# Editing a minibinder against 7,8-dihydroneopterin aldolase

The target is 7,8-dihydroneopterin aldolase from Negativicoccus succinicivorans.

Target sequence: MDQIEMKGIAAFGYHGVLPQERELGQRFYADITLETDMTAIGRSDEIADGVNYAEVYQTAQKILMGAPVNTLEALVTNINAAILRAYPLVSAVTTTVYKPSAPVPGPLTHVAVTRREER

Starting binder sequence: SNYDYENMTEDEYAALRRKVLGRLQKPYFVAQRAKGSEGGAEAEARLRATEAELKPYIEELKPVRDRLYN

Here is the predicted structure of the unmutated complex.
């Protein structure tokens, strides 16, 4: 399936279950893969005939920087839903959200959650 | 502890933030699971005591966060 990948979308947000997480905030990262048929835009070379990844970037950033949620699972679900609602040409979306400062009391690089959702 | 907050790097901030918030993980979930049951009041008191102990670190981390990410 034809794909557009966007990796390393960075945003500062306040998501988390601990009150102190919500107080301090932290940097989150997102990777997004859009499954979309590129036949039309590949022939026409017109941005309007495909999915504008700059607009998808803004959609994801708004959610990452927006109203706090408790879980990474809710976060990826909300981003996927917003993308599918806004971009009819996206047949499936996969979002991974990375939480490098997850409050786990031992060393790790990050906690991350991935969800794929089809139209 | 005596941390150099004024000169704290992003890596040092992240490490201290993880250490401080990591100490809240277990007391928080213990209190949540015990809510409304025998021992719930003690679990909540332990959580509040840990929060109070860590509050100075949380307050000192706020200007570091603002410097690093604003």
């Amino acid at each position: 399936m034809d794909q557009i990948e966007m990796k390393g979308i960075a945003a500062f947000g306040y998501h988390g279950v601990l009150p102190q997480e919500r107080e301090l905030g932290q940097r989150f990262y997102a990777d997004i893969t859009l499954e979309t048929d590129m036949t039309a835009i590949g022939r026409s070379d017109e941005i309007a005939d495909g999915v504008n990844y700059a607009e998808v970037y803004q959609t994801a950033q708004k959610i990452l920087m927006g109203a706090p949620v408790n879980t990474l699972e809710a976060l990826v679900t909300n981003i996927n839903a917003a993308i599918l609602r806004a971009y009819p040409l996206v047949s499936a979306v996969t979002t991974t959200v990375y939480k490098p400062s997850a409050p786990v009391p031992g060393p790790l690089t990050h906690v991350a959650v991935t969800r794929r959702e089809e139209r | 502890s005596n941390y150099d907050y004024e000169n704290m790097t992003e890596d040092e901030y992240a490490a201290l933030r993880r250490k401080v918030l990591g100490r809240l993980q277990k007391p928080y979930f213990v209190a949540q699971r015990a809510k409304g049951s025998e021992g719930g009041a003690e679990a909540e008191a332990r959580l509040r005591a840990t929060e109070a102990e860590l509050k100075p670190y949380i307050e000192e981390l706020k200007p570091v966060r603002d410097r690093l990410y604003n």

All structures and binding outcomes here are computational predictions, and none has been measured.

## Tyr21, Ile22, Tyr29 and His58

The first mutant puts tyrosine in place of the binder's Leu21, isoleucine in place of Gly22, tyrosine in place of Phe29 and histidine in place of Ile58. On the target, the leucine touches Gln20 and Glu21, the glycine grazes Pro103 and Pro105, the phenylalanine meets Val17, and the isoleucine rests on Gln20 and Leu24.

It scores below the starting design, which remains the incumbent. Tyr21 and His58 add hydrogen bonds and Ile22 adds packing, but Tyr29 nearly leaves target Val17, and binder Arg17 and Arg18 exchange their hydrogen bonds for others. No single edit can be blamed.

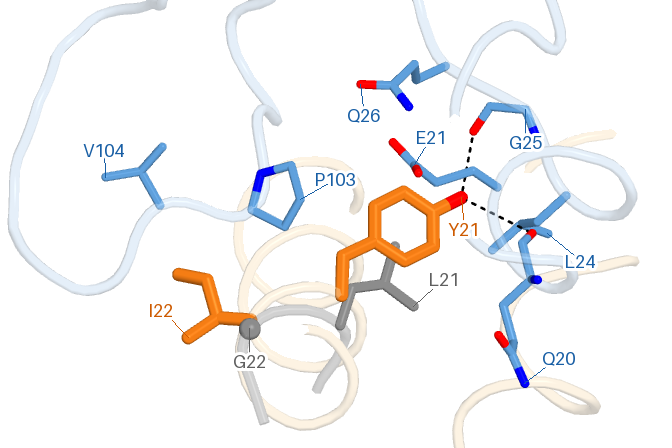
Tyrosine in place of Leu21 and isoleucine in place of Gly22, with old side chains gray, new ones orange and target residues, including Gln20 and Pro103, blue. In every panel, a dashed line is a polar contact in that particular model; the discussion ignores those that don't recur across predictions.

## Tryptophan in place of Gln25

Tryptophan goes in place of Gln25, a residue on the binder's first helix that only brushes target Leu18 and Pro103. The predicted effect is positive, and this mutant becomes the incumbent. Trp25 lies against target Pro103 and Pro105, and binder Leu21 also reaches Pro103. Aromatic faces pair well with proline rings, which probably explains the gain.

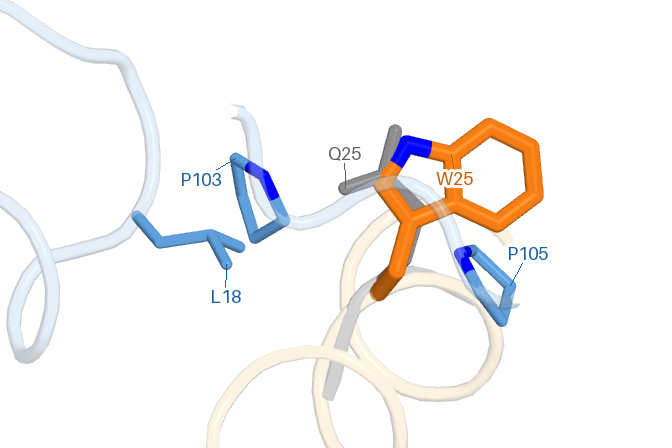
Tryptophan in place of Gln25, with target Leu18, Pro103 and Pro105.

## Leucine in place of Tyr69

Near the end of the binder's second helix, leucine in place of Tyr69 removes a ring that touches target Phe12 and Arg27. The mutant scores below the incumbent. Leu69 still meets Phe12 but engages Arg27 only through a backbone hydrogen bond. The lost packing may matter in this particular binder, though the contacts offer no firm explanation.

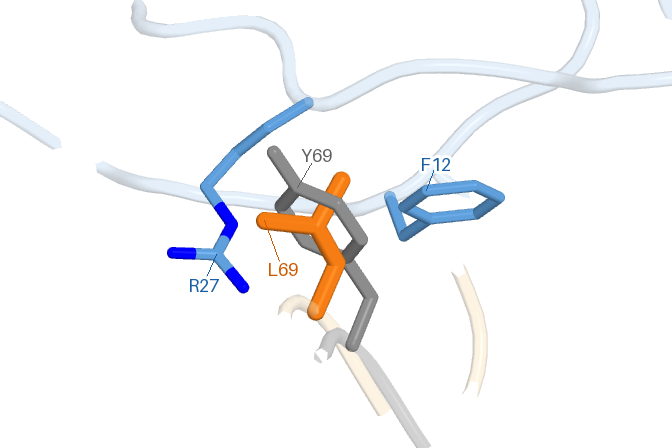
Leucine in place of Tyr69, beside target Phe12 and Arg27.

## Valine in place of Gly22

Valine in place of Gly22 adds a side chain where the binder skims target Pro103 and Pro105. The predicted effect is neutral, and the incumbent stays. Val22 does settle against both prolines, but binder Trp25 already covers them, so the extra packing may be redundant.

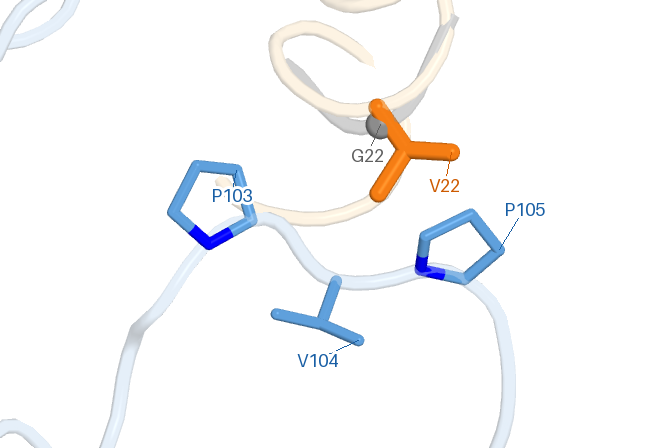
Valine in place of Gly22, with target Pro103, Val104 and Pro105.

## Valine in place of Leu21

With valine in place of Leu21, the binder shortens a side chain spanning target Gln20, Glu21 and Pro103. The predicted effect is negative, so leucine is retained. Val21 keeps only the proline contact. Leucine's extra length seems necessary to bridge the target's helix and its proline-rich loop.

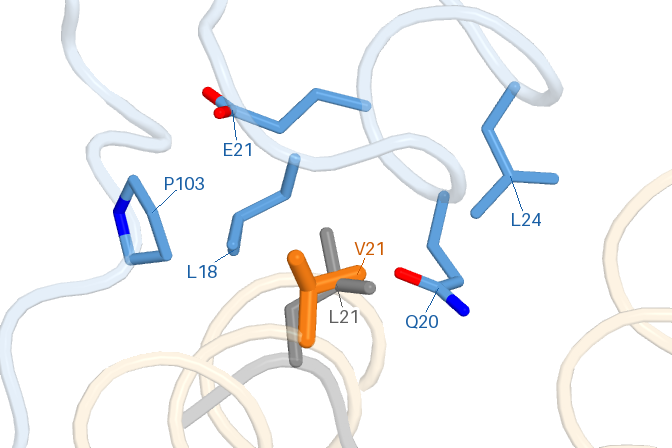
Valine in place of Leu21, among target Gln20, Glu21 and Pro103.

## Proline in place of Arg18

Binder Arg18 donates hydrogen bonds to the target backbone at Pro100, Ala102 and Val104. Proline in place of Arg18 scores below the incumbent. Pro18 makes only glancing contact with target Ser101, Ala102 and Pro103. Losing a long, positive side chain is the likely cost, and proline may also strain the first helix.

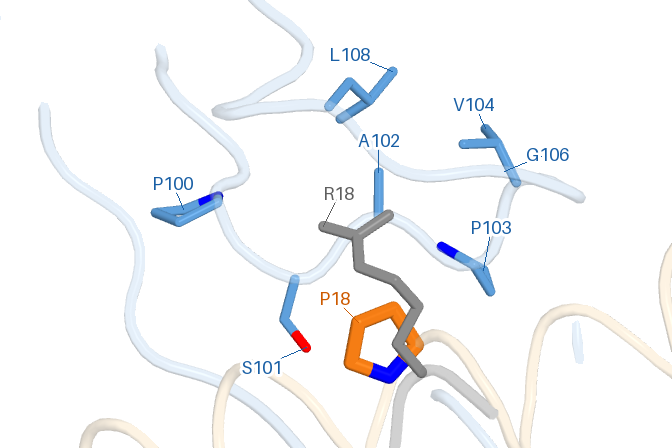
Proline in place of Arg18, with target Pro100, Ala102 and Val104.

## Tyrosine in place of Ile58

Tyrosine in place of Ile58 enlarges a binder residue seated on target Gln20 and Leu24. The predicted effect is negative, and the edit is dropped. Tyr58 keeps both partners and adds packing and a hydrogen bond to target Glu23, so the contacts do not explain the loss. The site may prefer a compact aliphatic group.

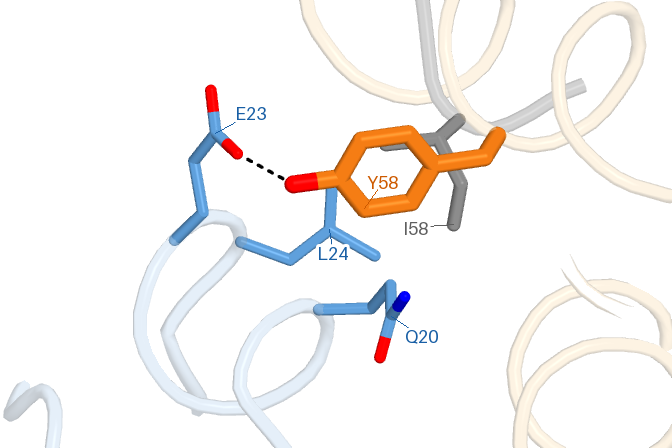
Tyrosine in place of Ile58, against target Gln20, Glu23 and Leu24.

## Serine in place of Arg18

This mutant has serine in place of Arg18, the binder's link to the backbone of target Pro100, Ala102 and Val104. It scores below the incumbent. Ser18 forms a hydrogen bond only with target Ser101. Since serine lacks proline's backbone constraint, lost reach or charge is the simplest explanation for both results.

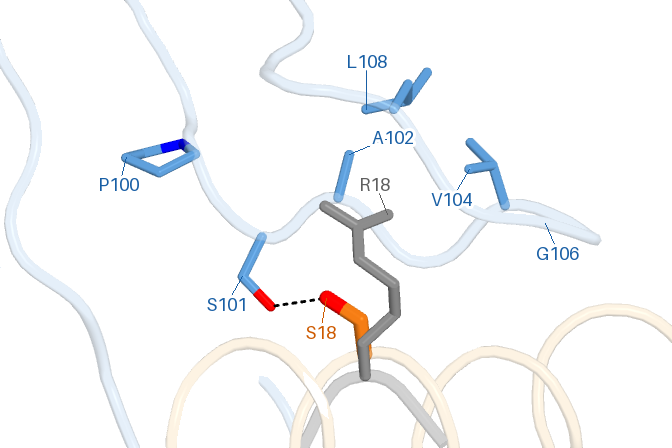
Serine in place of Arg18, near target Pro100, Ser101 and Val104.

## Valine in place of Ile58

Valine in place of Ile58 trims a carbon from the binder's contact with target Gln20 and Leu24. The mutant scores about level with the incumbent, which keeps isoleucine. Val58 holds both partners, suggesting that a small branched hydrophobe is enough here.

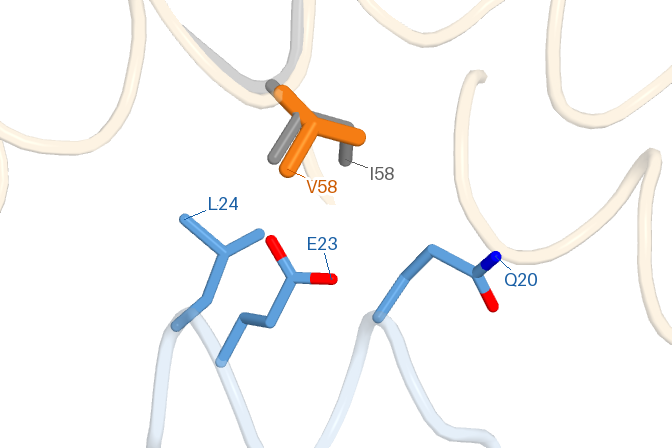
Valine in place of Ile58, with target Gln20, Glu23 and Leu24.

## Asn58, Glu61, Leu62 and Glu65

The binder's second helix takes asparagine in place of Ile58, glutamate in place of Leu61, leucine in place of Lys62 and glutamate in place of Arg65. The original residues cover target Phe12, Gln20, Glu23 and Leu24, with a salt bridge from the lysine to Glu23 and hydrogen bonds from the arginine to the target backbone.

The predicted effect is strongly negative, and the incumbent stands. No reliable bound arrangement emerges, so new contacts cannot be assigned. Plausibly, the edits together strip nonpolar cover from target Leu24 and crowd negative charge around target Glu23.

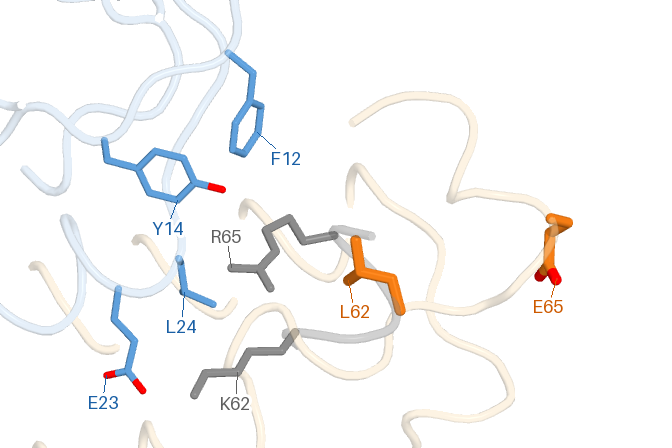
Glutamate in place of Arg65 and leucine in place of Lys62, overlaid on the incumbent's pose beside target Phe12, Tyr14, Glu23 and Leu24.

## Lys18, Val22, Ala25 and Phe69

Here the binder has lysine in place of Arg18, valine in place of Gly22, alanine in place of Trp25 and phenylalanine in place of Tyr69. On the target, the arginine bonds to the proline-rich loop, the glycine grazes Pro103 and Pro105, the tryptophan covers both, and the tyrosine meets Phe12 and Arg27.

This mutant scores above the incumbent, and all four edits carry forward. Lys18 bonds to the backbone of target Val104 and Gly106, Val22 covers the prolines, Ala25 hardly reaches the target, and Phe69 stays on target Phe12. Valine may take over tryptophan's role, but the gain cannot be assigned to one edit.

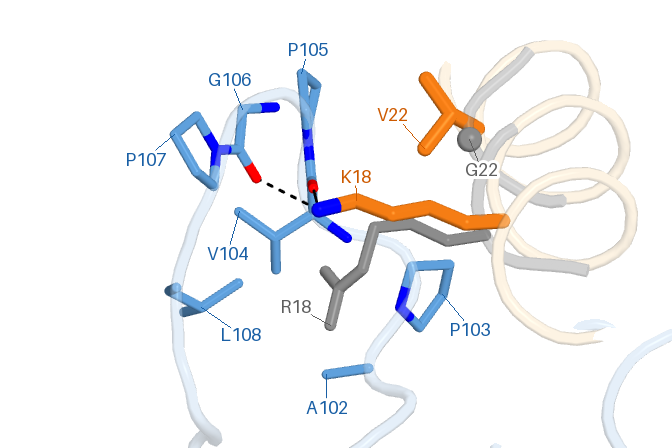
Lysine in place of Arg18 and valine in place of Gly22, along target Ala102 to Leu108.

## Alanine in place of Val22

Alanine in place of Val22 shrinks the binder side chain now resting on target Pro103 and Pro105. The predicted effect is negative, and valine stays. Ala22 reaches only Pro105. With the neighbouring tryptophan gone, covering both prolines appears to depend on position 22.

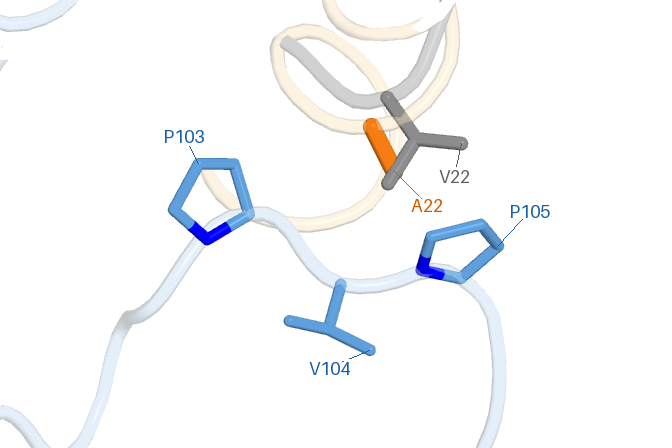
Alanine in place of Val22, beside target Pro103, Val104 and Pro105.

## Aspartate in place of Glu59

Binder Glu59 sits near another negative residue, target Glu23. Aspartate in place of Glu59 scores on a par with the incumbent and is not adopted. The shorter acid remains close to Glu23, so any repulsion probably persists.

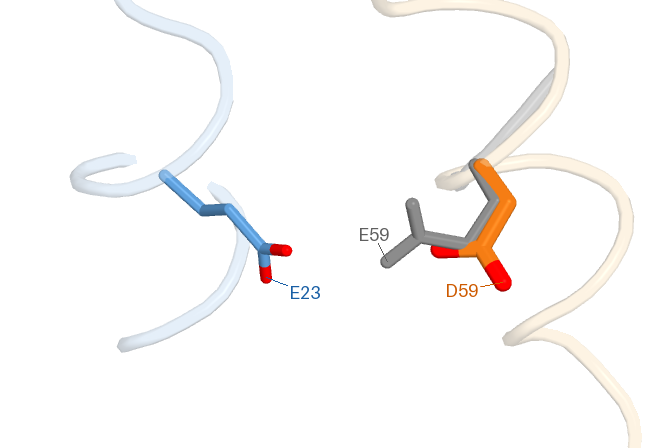
Aspartate in place of Glu59, near target Glu23.

## Thr28, Met62, Phe65 and Trp69

The binder receives threonine in place of Tyr28, methionine in place of Lys62, phenylalanine in place of Arg65 and tryptophan in place of Phe69. The tyrosine touches target Val17, Leu18 and Pro19. The lysine and arginine make polar contacts with target Glu23, and the arginine and old phenylalanine share target Phe12.

The net predicted effect is neutral, leaving the incumbent unchanged. Thr28 keeps only target Leu18 and the lysine's salt bridge disappears, while Met62 meets target Leu24, Phe65 meets target Phe12, Tyr14 and Gly25, and Trp69 extends to target Met65. New packing may offset the losses.

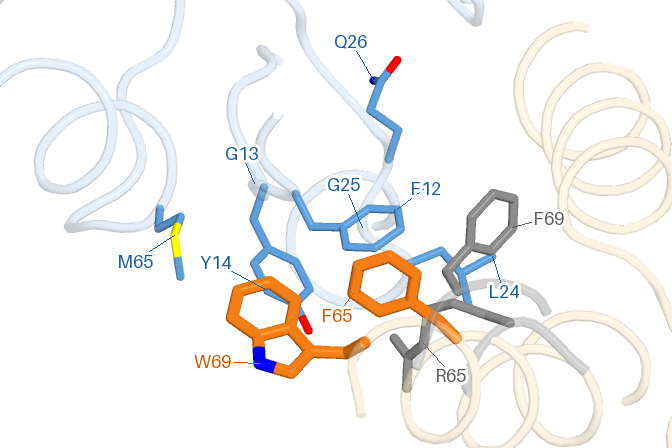
Phenylalanine in place of Arg65 and tryptophan in place of Phe69, with target Phe12, Tyr14 and Met65.

## Tyrosine in place of Glu59

Tyrosine in place of Glu59 removes the binder's negative charge beside target Glu23. The mutant scores much the same as the incumbent and is set aside. Tyr59 finds no lasting partner, and the repulsion it relieves is apparently minor.

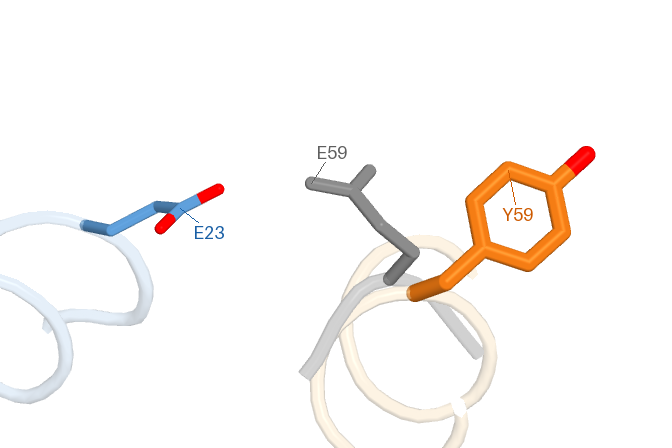
Tyrosine in place of Glu59, with target Glu23.

## Serine in place of Arg17

Binder Arg17 leans on target Leu24 and Gln26 and bonds to the backbone of target Gly25 and Ser101. Serine in place of Arg17 scores above the incumbent and is carried forward.

Ser17 scarcely contacts the target, but its neighbours adjust. Binder Glu10 forms a salt bridge with target Arg27, binder Tyr13 bonds to the backbone of target Leu24, and binder Lys18 trades its hydrogen bonds for packing against target Ser101. Removing a bulky side chain may let the helix seat more comfortably.

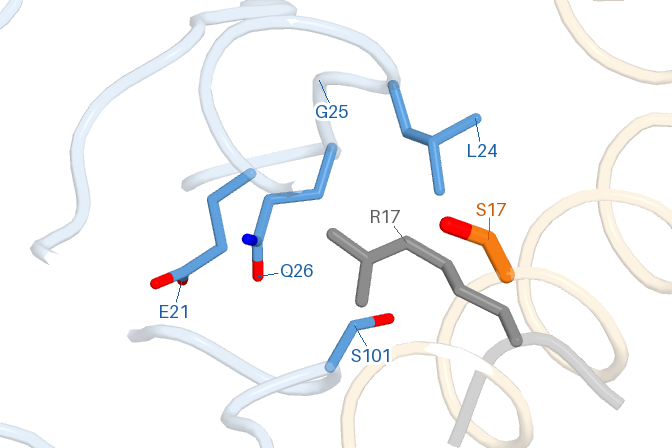
Serine in place of Arg17, among target Leu24, Gly25, Gln26 and Ser101.

## Phe14, Gly25, Tyr59 and Val69

This mutant combines phenylalanine in place of Ala14, glycine in place of Ala25, tyrosine in place of Glu59 and valine in place of Phe69. On the target, the first alanine skims Ser101, the second skims Leu18 and Pro103, the glutamate neighbours Glu23, and the old phenylalanine touches Phe12 and Arg27.

It scores far below the incumbent. Binder Phe14 reaches target Phe12 and Arg27, Val69 keeps only Phe12, and binder Val22 loses both target prolines. The new ring may displace the first helix and glycine may loosen it, though their effects cannot be separated.

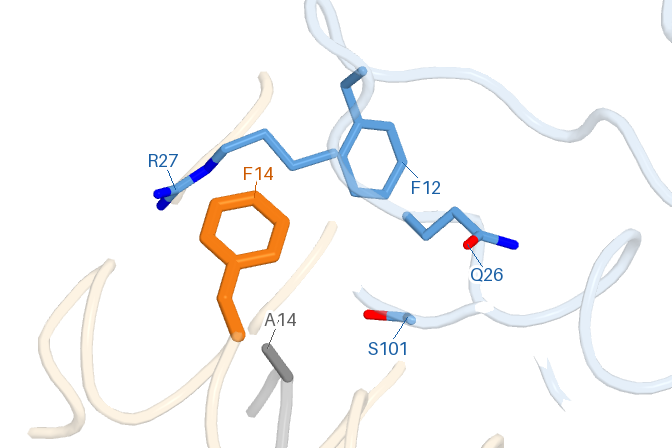
Phenylalanine in place of Ala14, with target Phe12, Gln26, Arg27 and Ser101.

## Serine in place of Phe69

Serine in place of Phe69 removes the binder's ring from target Phe12 and Arg27. The predicted effect is neutral, and phenylalanine stays. Ser69 still touches Phe12, while binder Ala14 and Lys18 gain hydrogen bonds to the proline-rich loop, perhaps compensating. Despite the earlier leucine result, a ring seems dispensable in this background.

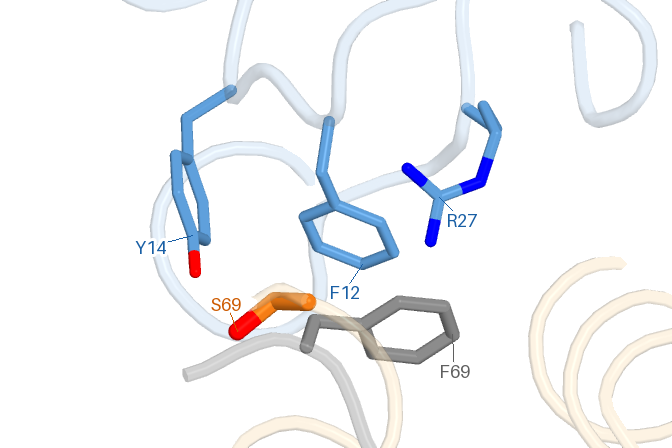
Serine in place of Phe69, beside target Phe12, Tyr14 and Arg27.

## Arg19, Phe28, Arg55 and Tyr69

The binder takes arginine in place of both Lys19 and Lys55, phenylalanine in place of Tyr28 and tyrosine in place of Phe69. Neither lysine has a stable target partner, whereas Tyr28 touches target Leu18 and Pro19, and Phe69 touches target Phe12 and Arg27.

The mutant scores about even with the incumbent and is not kept. Arg55 forms a salt bridge with target Glu23, Phe28 adds target Val17, Tyr69 keeps the same partners and Arg19 stays unengaged. These conservative exchanges seem to preserve the chemistry that matters.

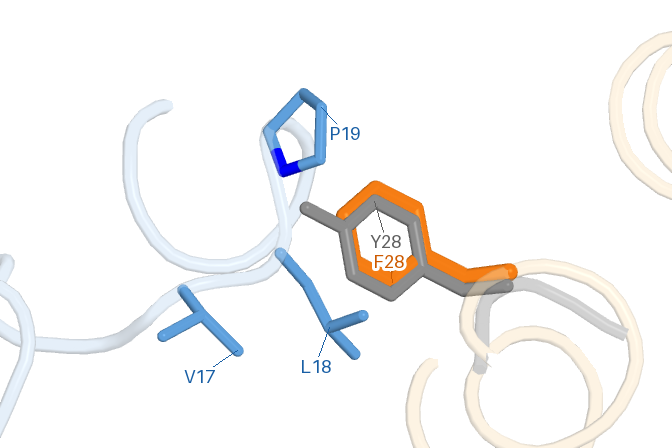
Phenylalanine in place of Tyr28, with target Val17, Leu18 and Pro19.

## The resulting design

The best design is the serine 17 mutant, which also carries Lys18, Val22, Ala25 and Phe69. Its predicted interface is confidently modelled and scores far above that of the start.

Final binder sequence: SNYDYENMTEDEYAALSKKVLVRLAKPYFVAQRAKGSEGGAEAEARLRATEAELKPYIEELKPVRDRLFN

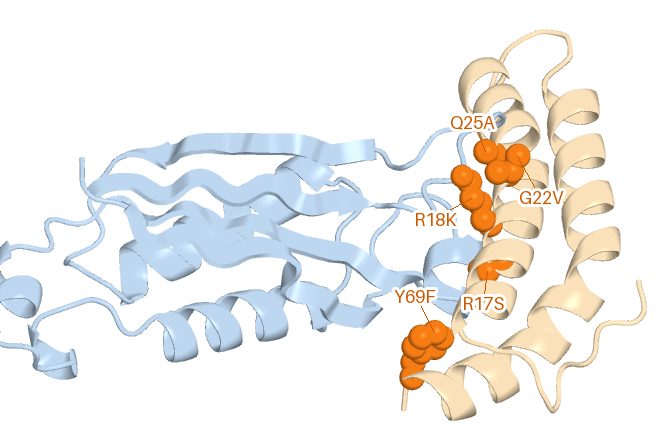
The whole complex, with the target pale blue, the binder pale orange and side chains that differ from the start as orange spheres.

## What the predictions favor

On the binder's first helix, the predictions favor leucine at 21 to reach target Gln20 and Glu21, and nonpolar cover for target Pro103 and Pro105, from valine at 22 or tryptophan at 25. Position 18 suits a long, positive side chain, whereas 17 does better with serine than arginine. Aromatic residues at 28 and 29 cover target Val17 to Pro19, and binder Glu10 pairs with target Arg27.

On the second helix, they favor isoleucine or valine at 58, which joins binder Leu61 against target Leu24. Positive residues at 62 and 65 complement target Glu23, although hydrophobic ones are tolerated in one combination. Position 59 is permissive, and the preference at 69, beside target Phe12, depends on background.

The predictions argue against shortening 21 or the valine at 22, proline or serine at 18, and tyrosine at 58. The largest predicted losses come with combined edits that either put acids near target Glu23 and Leu24 or pull binder Val22 off the target's prolines.